# Designing a nanobody against ArdA

The target is the antirestriction protein ArdA from Paenibacillus flagellatus, possibly a single domain of it. The site consists mostly of strands, with a neighbouring helix and loops.

Target sequence: MVEIKVYISNLAKYNDGELVGDWITLPTDSEILESFIEKILGEDDEYAIHDYEAFFSIYEFDNPYKLNELLQQLKSYDSRLIQSLFYNLSSLEDVLRVLGSGEYSCYYDMESMQDVGL

Starting nanobody: QVQLVETGGGLVQAGGSLRLSCAASGSTISTYLMGWFRQAPGKEREFVATIFPGGHHSYYADSVKGRFTISRDNGKNMVYLQMHSLKPEDTAIYYCAALALRVEAKLSEPDYWGQGTQVTVSS

Modelled complex:
Amino acid sequence: MVEIKVYISNLAKYNDGELVGDWITLPTDSEILESFIEKILGEDDEYAIHDYEAFFSIYEFDNPYKLNELLQQLKSYDSRLIQSLFYNLSSLEDVLRVLGSGEYSCYYDMESMQDVGL
Amino acid sequence: QVQLVETGGGLVQAGGSLRLSCAASGSTISTYLMGWFRQAPGKEREFVATIFPGGHHSYYADSVKGRFTISRDNGKNMVYLQMHSLKPEDTAIYYCAALALRVEAKLSEPDYWGQGTQVTVSS
Repeated sequence: MVEIKVYISNLAKYNDGELVGDWITLPTDSEILESFIEKILGEDDEYAIHDYEAFFSIYEFDNPYKLNELLQQLKSYDSRLIQSLFYNLSSLEDVLRVLGSGEYSCYYDMESMQDVGL
Repeated sequence: QVQLVETGGGLVQAGGSLRLSCAASGSTISTYLMGWFRQAPGKEREFVATIFPGGHHSYYADSVKGRFTISRDNGKNMVYLQMHSLKPEDTAIYYCAALALRVEAKLSEPDYWGQGTQVTVSS
């Protein structure tokens, strides 16, 4: 199963030279994620992703709720399969689409046959 | 418990380039927000740049934006400051600094400081 970590910053505080933020592991329950972000924001209304630990790129203003939803749908699949498909597709949405269709044997092609001599 | 040692300072002509290194010991810096500060003679120490633990976000003082690049190599426990287009007003002692990444902190108040390395930019 795939788990990632993101560091979410209160952007208003950050622009004022204050670091208000924390790490959260995704996927998690939607209500847990919402409560986490509300706690970091307090009375402010803007956040950003300022750091992460993941096998794919995450951008500062990516939507953590959308990311959480995608990862929730991927959590039942093998992490090596997900990463292999991502290497070829470069999109989590496309990885999920291919997994749902069952048409992923073509991304394993004959690489294992190339390894036979070793 | 983090010890920070800066190297790479020296004398350089205006318009030149220099790369500062910060070697950390005592603990890994992989969970720290790392930064550079500088202090010119007779002036207050000022923020230069900071970089988050994973290296995915950096922030720069306006005076150096576009000319300086902060980077890190957590595997080597190192932080770098690549400086280009150096000006005489960049002359200062440059300090590496580490801030434990916690729920609330001030970017201007790191937990650990290096001893500093002198950068002198001549015209």

The binder's CDR2 meets the target's helical Tyr14 and strand residues His50 to Tyr52, while CDR3 pairs with the target backbone from Gly17 to Gly21. Both loops reach target Tyr7 and Leu19. Numbering is sequential along each chain.

The structures and binding effects below, however plausible, are computed rather than measured. Each candidate is built from and compared with the reference, the best design so far, initially the starting nanobody.

## CDR2 and CDR3 across the site

Candidate 1 is F52L/P53V/G54D/G55A. Binder Phe52 rests against target Tyr7, Tyr14, Leu19, His50 and Asp51. Binder Gly54 hydrogen-bonds through its backbone to that aspartate, which Pro53 and Gly55 graze. What is the expected affinity change?

Result: A large decrease, with no reliable bound structure. Losing the central aromatic ring or bringing two acids together may be responsible.

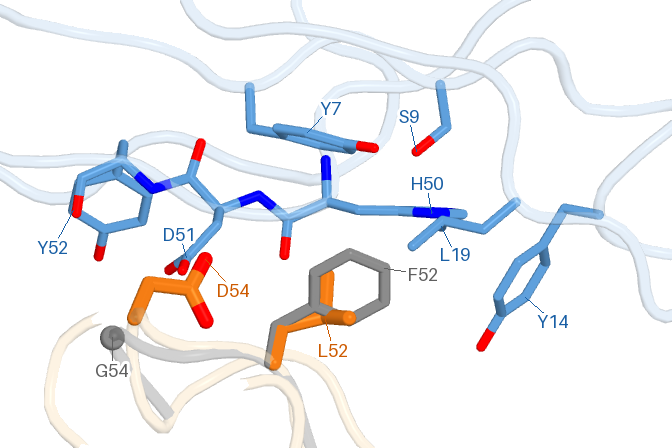
F52L/G54D on the reference pose near target Tyr14 and Asp51, with old side chains gray, new ones orange and target residues blue. In every panel, a dashed line is a polar contact in that particular model; the text follows the consensus of the predictions, so the two can differ.

Candidate 2 is T50A/G55Q/V103P. Binder Thr50 and Gly55 brush target Tyr14 and Asp51, respectively, and binder Val103 shares a backbone hydrogen bond with target Gly21. Is this a weaker or stronger partner?

Result: Much weaker, predictions suggest, with no convincing placement. Proline lacks an amide hydrogen and may disrupt the backbone pairing.

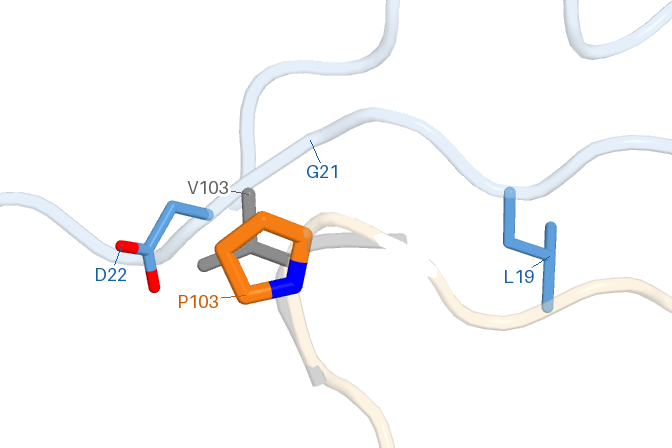
V103P beside target Leu19, Gly21 and Asp22.

Candidate 3 is H56Y/H57Q/L101Y/K106T. Binder His56 and His57 hydrogen-bond to target Tyr52 and Tyr14, respectively. The leucine contacts target Tyr7 and Leu19, and the lysine skims target Gly17. What happens to binding?

Result: It is predicted to fall steeply, leaving the pose uncertain. The histidines' bonds may be hard to replace.

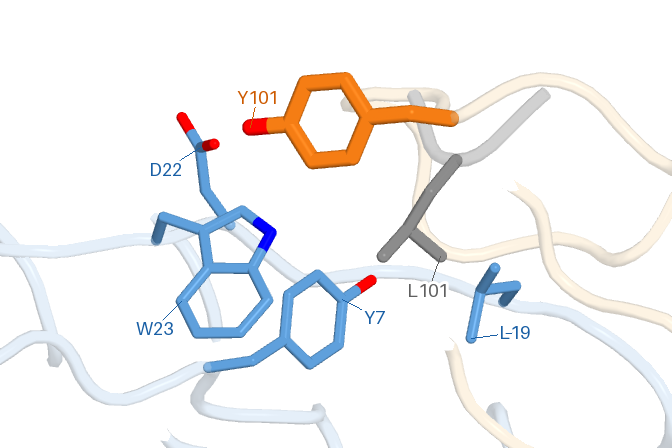
L101Y on the reference pose near target Tyr7 and Leu19.

## Around target Tyr14 and Leu19

Candidate 4 is L33V/Y59F/R102H. Binder Tyr59 leans on target Tyr14. Binder Leu33 and Arg102 graze target Leu19, the arginine also brushing Tyr7 and Gly21. How is affinity expected to change?

Result: It decreases. Binder Phe59 keeps its contact and Val33, among others, gains packing on target Leu19. The backbone bond to target Gly21 disappears, which may outweigh those gains.

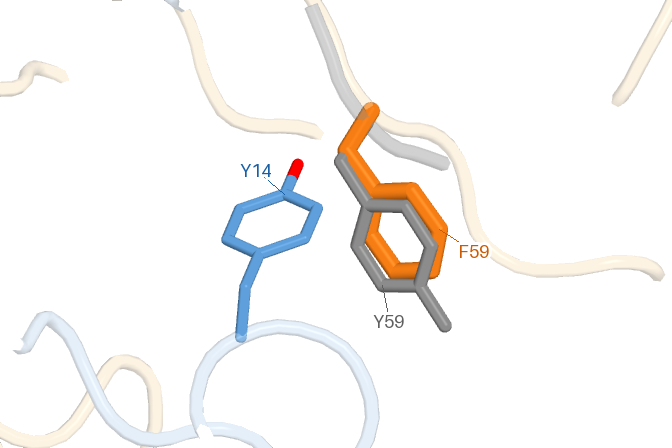
Y59F beside target Tyr14.

Candidate 5 is T50L/L101V/V103M. The threonine grazes target Tyr14, the leucine covers target Tyr7 and Leu19, and the valine pairs with target Gly21. Is the predicted partnership weaker or stronger?

Result: Far weaker. Binder Met103 reaches target Lys39 and Ile40, and binder Leu50 meets target Leu19. However, binder Phe52 and Leu107 both lose target Tyr14, suggesting a disturbed central fit.

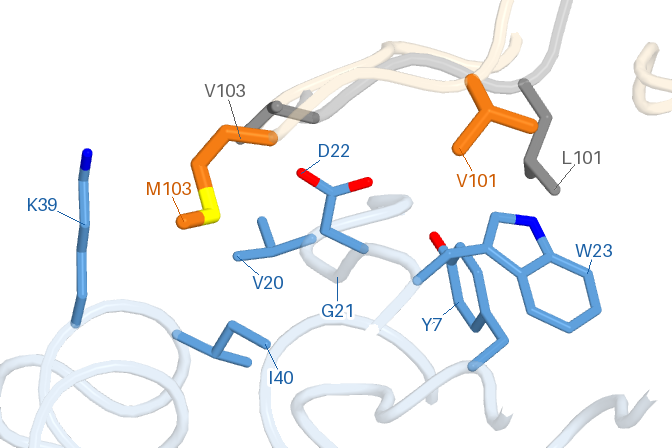
V103M/L101V with target Tyr7, Gly21, Lys39 and Ile40.

Candidate 6 is L33E/Y59D/V103I/L107F. The first three positions meet target Leu19 (lightly), Tyr14 and Gly21, respectively, while binder Leu107 lies against target Tyr14 and Gly17. What happens to modelled binding?

Result: It drops sharply, and no dependable pose emerges. Two new acids may suit this largely hydrophobic patch poorly.

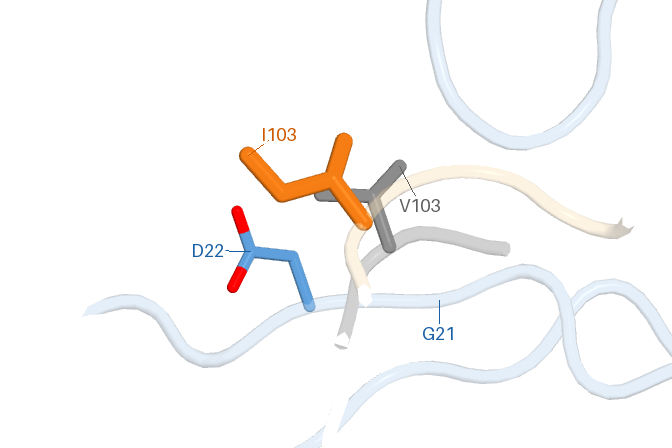
V103I on the reference pose near target Gly21 and Asp22.

Candidate 7 is F52N/H56W/L107K. Binder Phe52 and Leu107 share target Tyr14, and binder His56 bonds to target Tyr52. What affinity change is expected?

Result: A large decrease, with the placement unresolved. Polar replacements for two hydrophobic residues probably sacrifice packing.

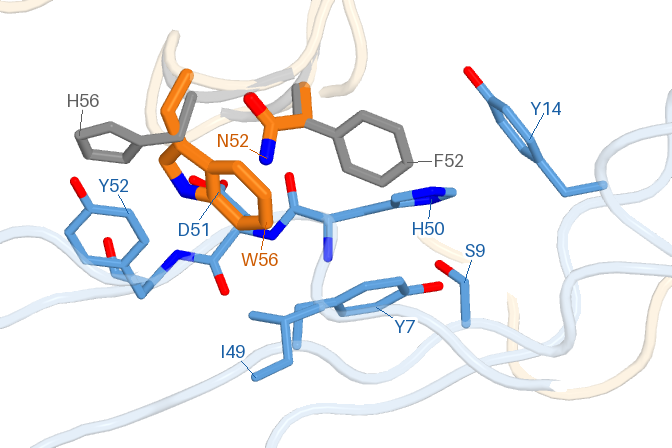
F52N/H56W on the reference pose near target Tyr14, Asp51 and Tyr52.

Candidate 8 is E104R/A105M/L107F. The glutamate touches target Val20, the alanine pairs with target Leu19, and the leucine contacts target Tyr14 and Gly17. Does this make a weaker or stronger partner?

Result: Weaker, by prediction. Binder Arg104 gains a salt bridge to target Glu18, and both other replacements press on target Leu19. The cost may lie in binder Phe52 losing target Tyr14 and binder Leu101 losing target Leu19.

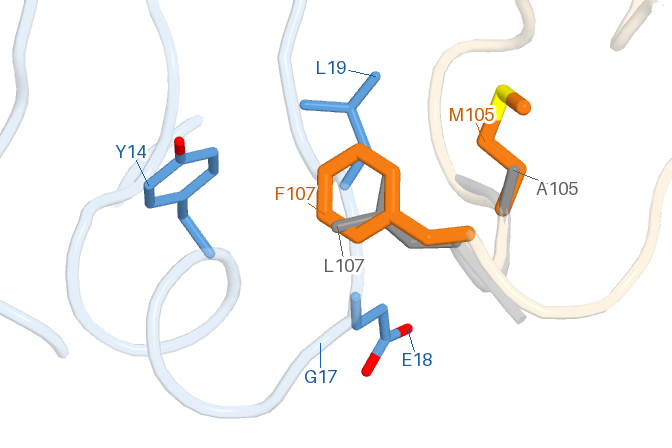
L107F/A105M with target Tyr14, Gly17 and Leu19.

Candidate 9 is F52I/P53L/Y59F/L107M. Binder Phe52, Tyr59 and Leu107 all touch target Tyr14, while the proline skims target Asp51. What becomes of binding?

Result: It is computed to fall greatly, with no settled pose. Isoleucine may be a poor substitute for a flat ring, and removing proline may loosen the loop.

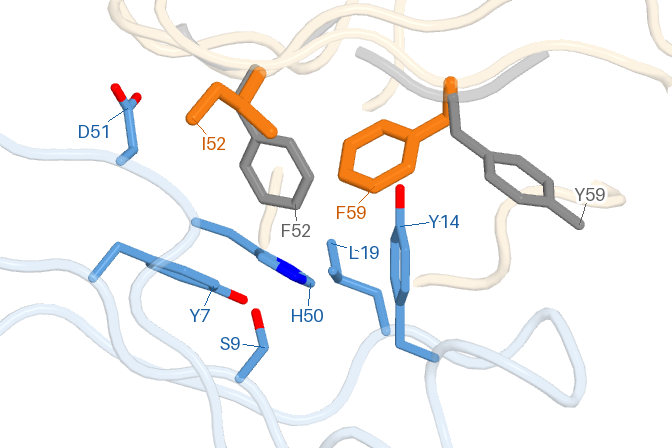
F52I/Y59F on the reference pose near target Tyr7 and Tyr14.

Candidate 10 is F52W/E104P/L107F. The phenylalanine spans target Tyr7, Tyr14 and His50, the glutamate meets target Val20, and the leucine pairs with target Gly17. What is the expected effect on affinity?

Result: A large decrease, without a trustworthy complex. Tryptophan may crowd the centre, or proline may distort CDR3.

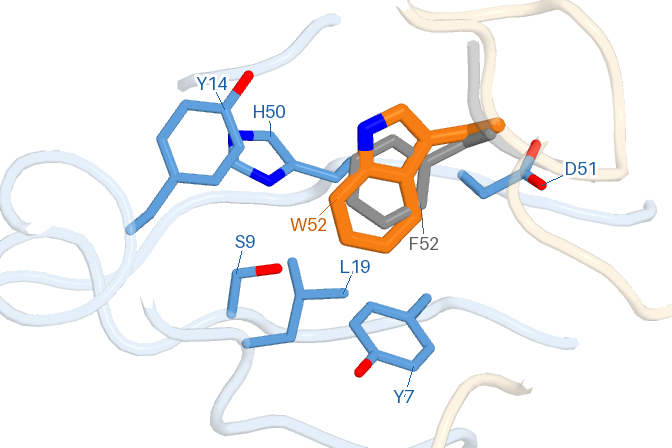
F52W among target Tyr7, Tyr14, Leu19 and His50.

## CDR3 along the target strand

Candidate 11 is A100E/E104R/A105S. Binder Ala100 has no lasting contact, while Glu104 and Ala105 meet target Val20 and Leu19, respectively. Is the modelled partner weaker or stronger?

Result: Much weaker. The salt bridge to target Glu18 appears again, but binder Phe52 and Leu101 lose target Leu19, and binder Leu107 loses target Tyr14. The charge pair apparently cannot repay lost packing.

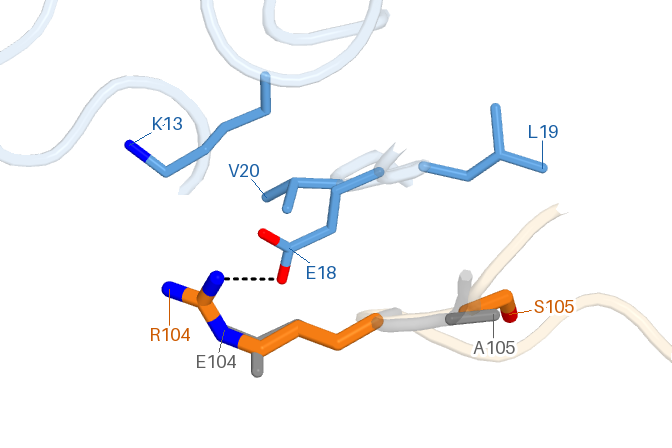
E104R/A105S with target Glu18, Leu19 and Val20.

Candidate 12 is T50D/L101D/R102M. The threonine only brushes target Tyr14. The leucine rests on target Tyr7 and Leu19, which the arginine grazes. What happens to predicted binding?

Result: It goes up, and this becomes the reference. Binder Asp50 replaces His57 in hydrogen-bonding to target Tyr14. Binder Met102 takes over the packing that Asp101 gives up and adds a backbone bond to target Tyr7. Its flexible, nonpolar side chain plausibly suits this patch, though no change is tested alone.

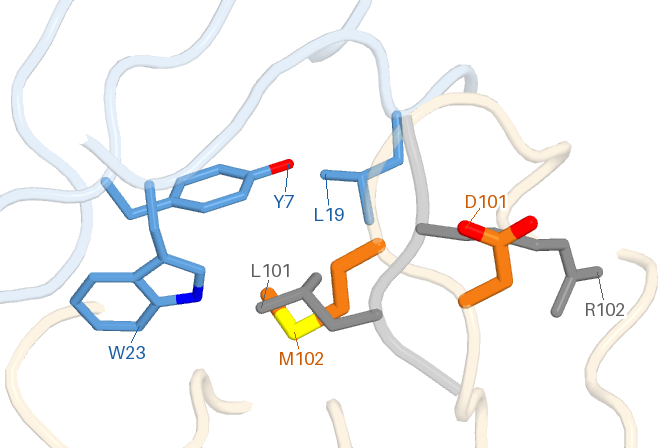
R102M/L101D with target Tyr7, Leu19 and Trp23.

Candidate 13 is S58T/M102R/A105M/L107F. The serine has no steady partner, the methionine covers target Tyr7 and Leu19, and the alanine pairs with target Leu19. The leucine now spans target Tyr14 and Gly17 to Leu19. How should computed affinity change?

Result: It decreases greatly, with no clear pose. Restoring arginine while binder Asp101 remains may leave neither position able to cover the hydrophobic patch.

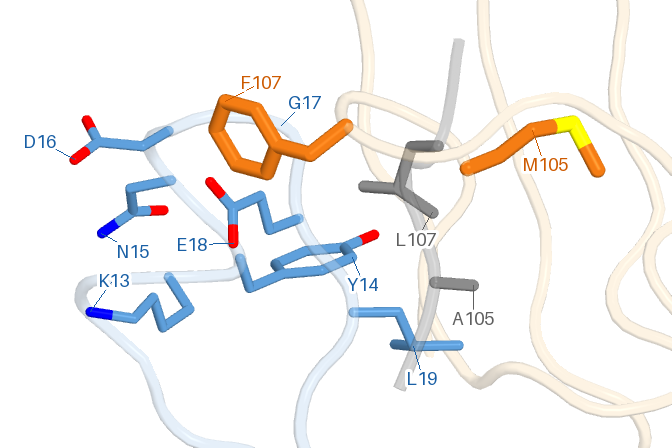
L107F/A105M on the reference pose near target Tyr14 and Leu19.

## Target Asp51 and the surrounding aromatics

Candidate 14 is G54F/V103T/L107F. These binder positions make backbone hydrogen bonds to target Asp51, Gly21 and Gly17, respectively. Is it a weaker or stronger partner?

Result: Apparently neither, as modelled, so the reference stands. All three bonds survive, and binder Phe54 adds packing on target Trp23 and Asp51 to Glu53. Losses elsewhere, including binder Asp50's bond to target Tyr14, may offset this.

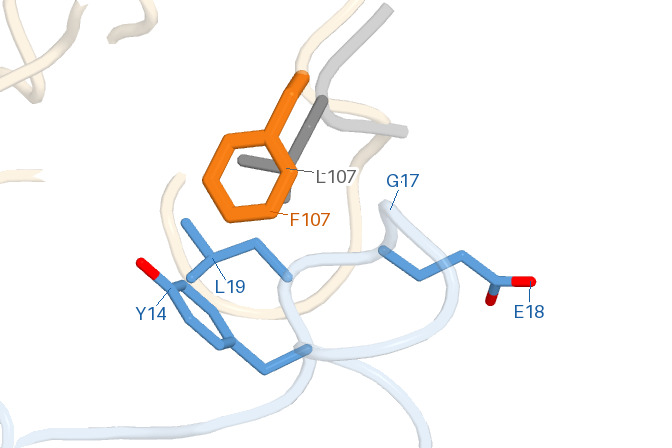
L107F with target Tyr14, Gly17, Glu18 and Leu19.

Candidate 15 is L33Y/G54N/A105S/L107M. Binder Leu33 now rests on target Leu19, and the other three bond through their backbones to target Asp51, Leu19 and Gly17, respectively. What happens to binding?

Result: It is predicted to rise, and all four changes enter the reference. Those contacts persist, while binder Asn54 adds hydrogen bonds to target Asp51 and the Tyr52 backbone. Binder His57 regains its bond to target Tyr14 and reaches target Glu60. Asparagine's amide, both donor and acceptor, may suit this polar edge, though its contribution is not isolated.

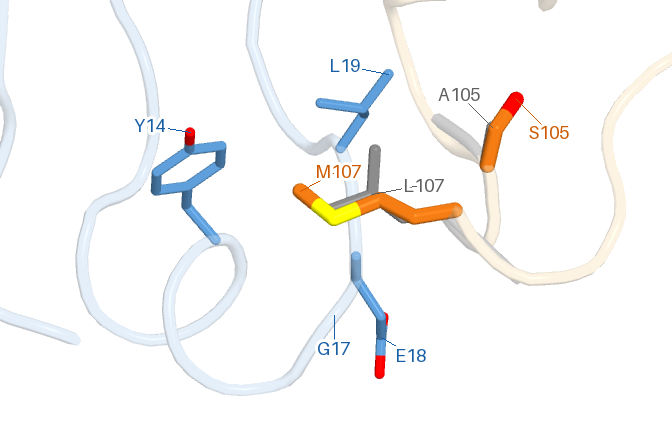
L107M/A105S with target Tyr14, Gly17 and Leu19.

Candidate 16 is F52A/H56Y/Y59Q/M107Q. Binder Phe52, Tyr59 and Met107 surround target Tyr14, and the histidine bonds to target Tyr52. What is the expected affinity change?

Result: A large decrease, with no credible placement. The changes probably strip away much of the nonpolar cover around target Tyr14.

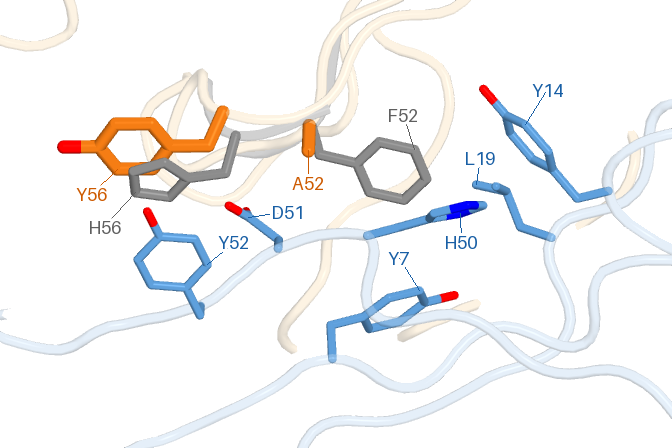
F52A/H56Y on the reference pose near target Tyr14, Asp51 and Tyr52.

Candidate 17 is Y33L/N54G/M102R. The tyrosine touches target Leu19, the asparagine bonds to target Asp51 and Tyr52, and the methionine covers target Tyr7 and Leu19. Is this partner predicted to be weaker or stronger?

Result: Far weaker, and its pose is uncertain. Candidate 12 tolerates binder Leu33 and Gly54, so suspicion falls on M102R, as in candidate 13.

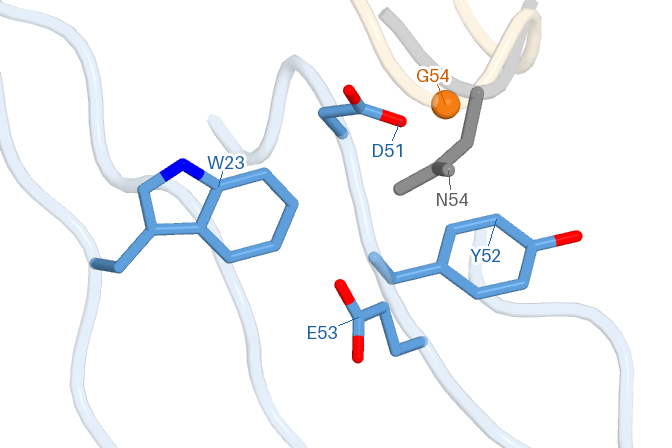
N54G near target Trp23, Asp51 and Tyr52.

Candidate 18 is F52Y/H57V/S105Y. Binder Phe52 and His57 both contact target Tyr14 and His50, while the serine pairs with target Leu19. What becomes of modelled binding?

Result: It falls steeply, with no reliable arrangement. The added hydroxyl at binder position 52, bulk at 105 or loss of the histidine could each contribute.

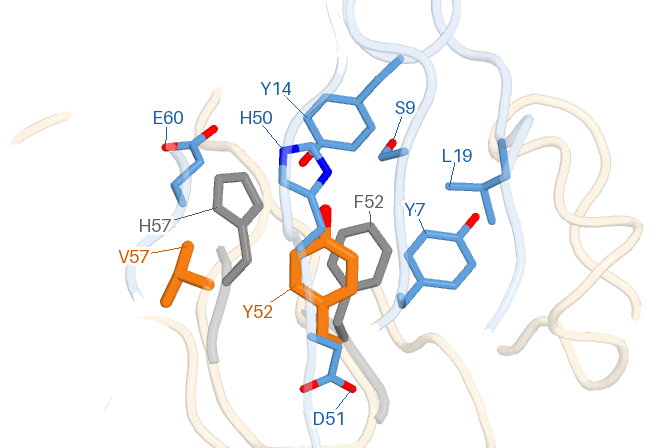
F52Y/H57V on the reference pose near target Tyr14, His50 and Glu60.

## The whole interface

Candidate 15 is best overall and is predicted to bind far better than the start. It carries L33Y/T50D/G54N/L101D/R102M/A105S/L107M.

Final sequence: QVQLVETGGGLVQAGGSLRLSCAASGSTISTYYMGWFRQAPGKEREFVADIFPNGHHSYYADSVKGRFTISRDNGKNMVYLQMHSLKPEDTAIYYCAALADMVESKMSEPDYWGQGTQVTVSS

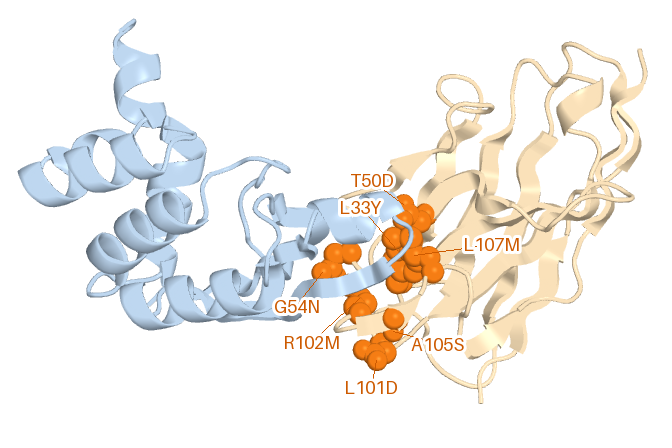
The final complex, with target pale blue, binder pale orange and side chains that differ from the start as orange spheres.

The predictions favor hydrophobic cover over target Tyr7, Tyr14 and Leu19. The binder supplies it with phenylalanine at 52, tyrosines at 33 and 59, leucine at 99 and flexible methionines at 102 and 107. Around this centre they favor hydrogen-bonding side chains: binder Asp50 and His57 for target Tyr14, and binder Asn54 and His56 for the target's Asp51 and Tyr52 edge. Binder positions 103 to 105 and 107 should keep their backbone pairing, with a small residue at 105.

The predictions disfavor replacing binder Phe52, His56 or His57, putting proline in the paired stretch, or combining Arg102 with Asp101. Because changes always come in groups, these cautions are inferences. An extra salt bridge or outlying contact appears to be a poor trade for the central packing.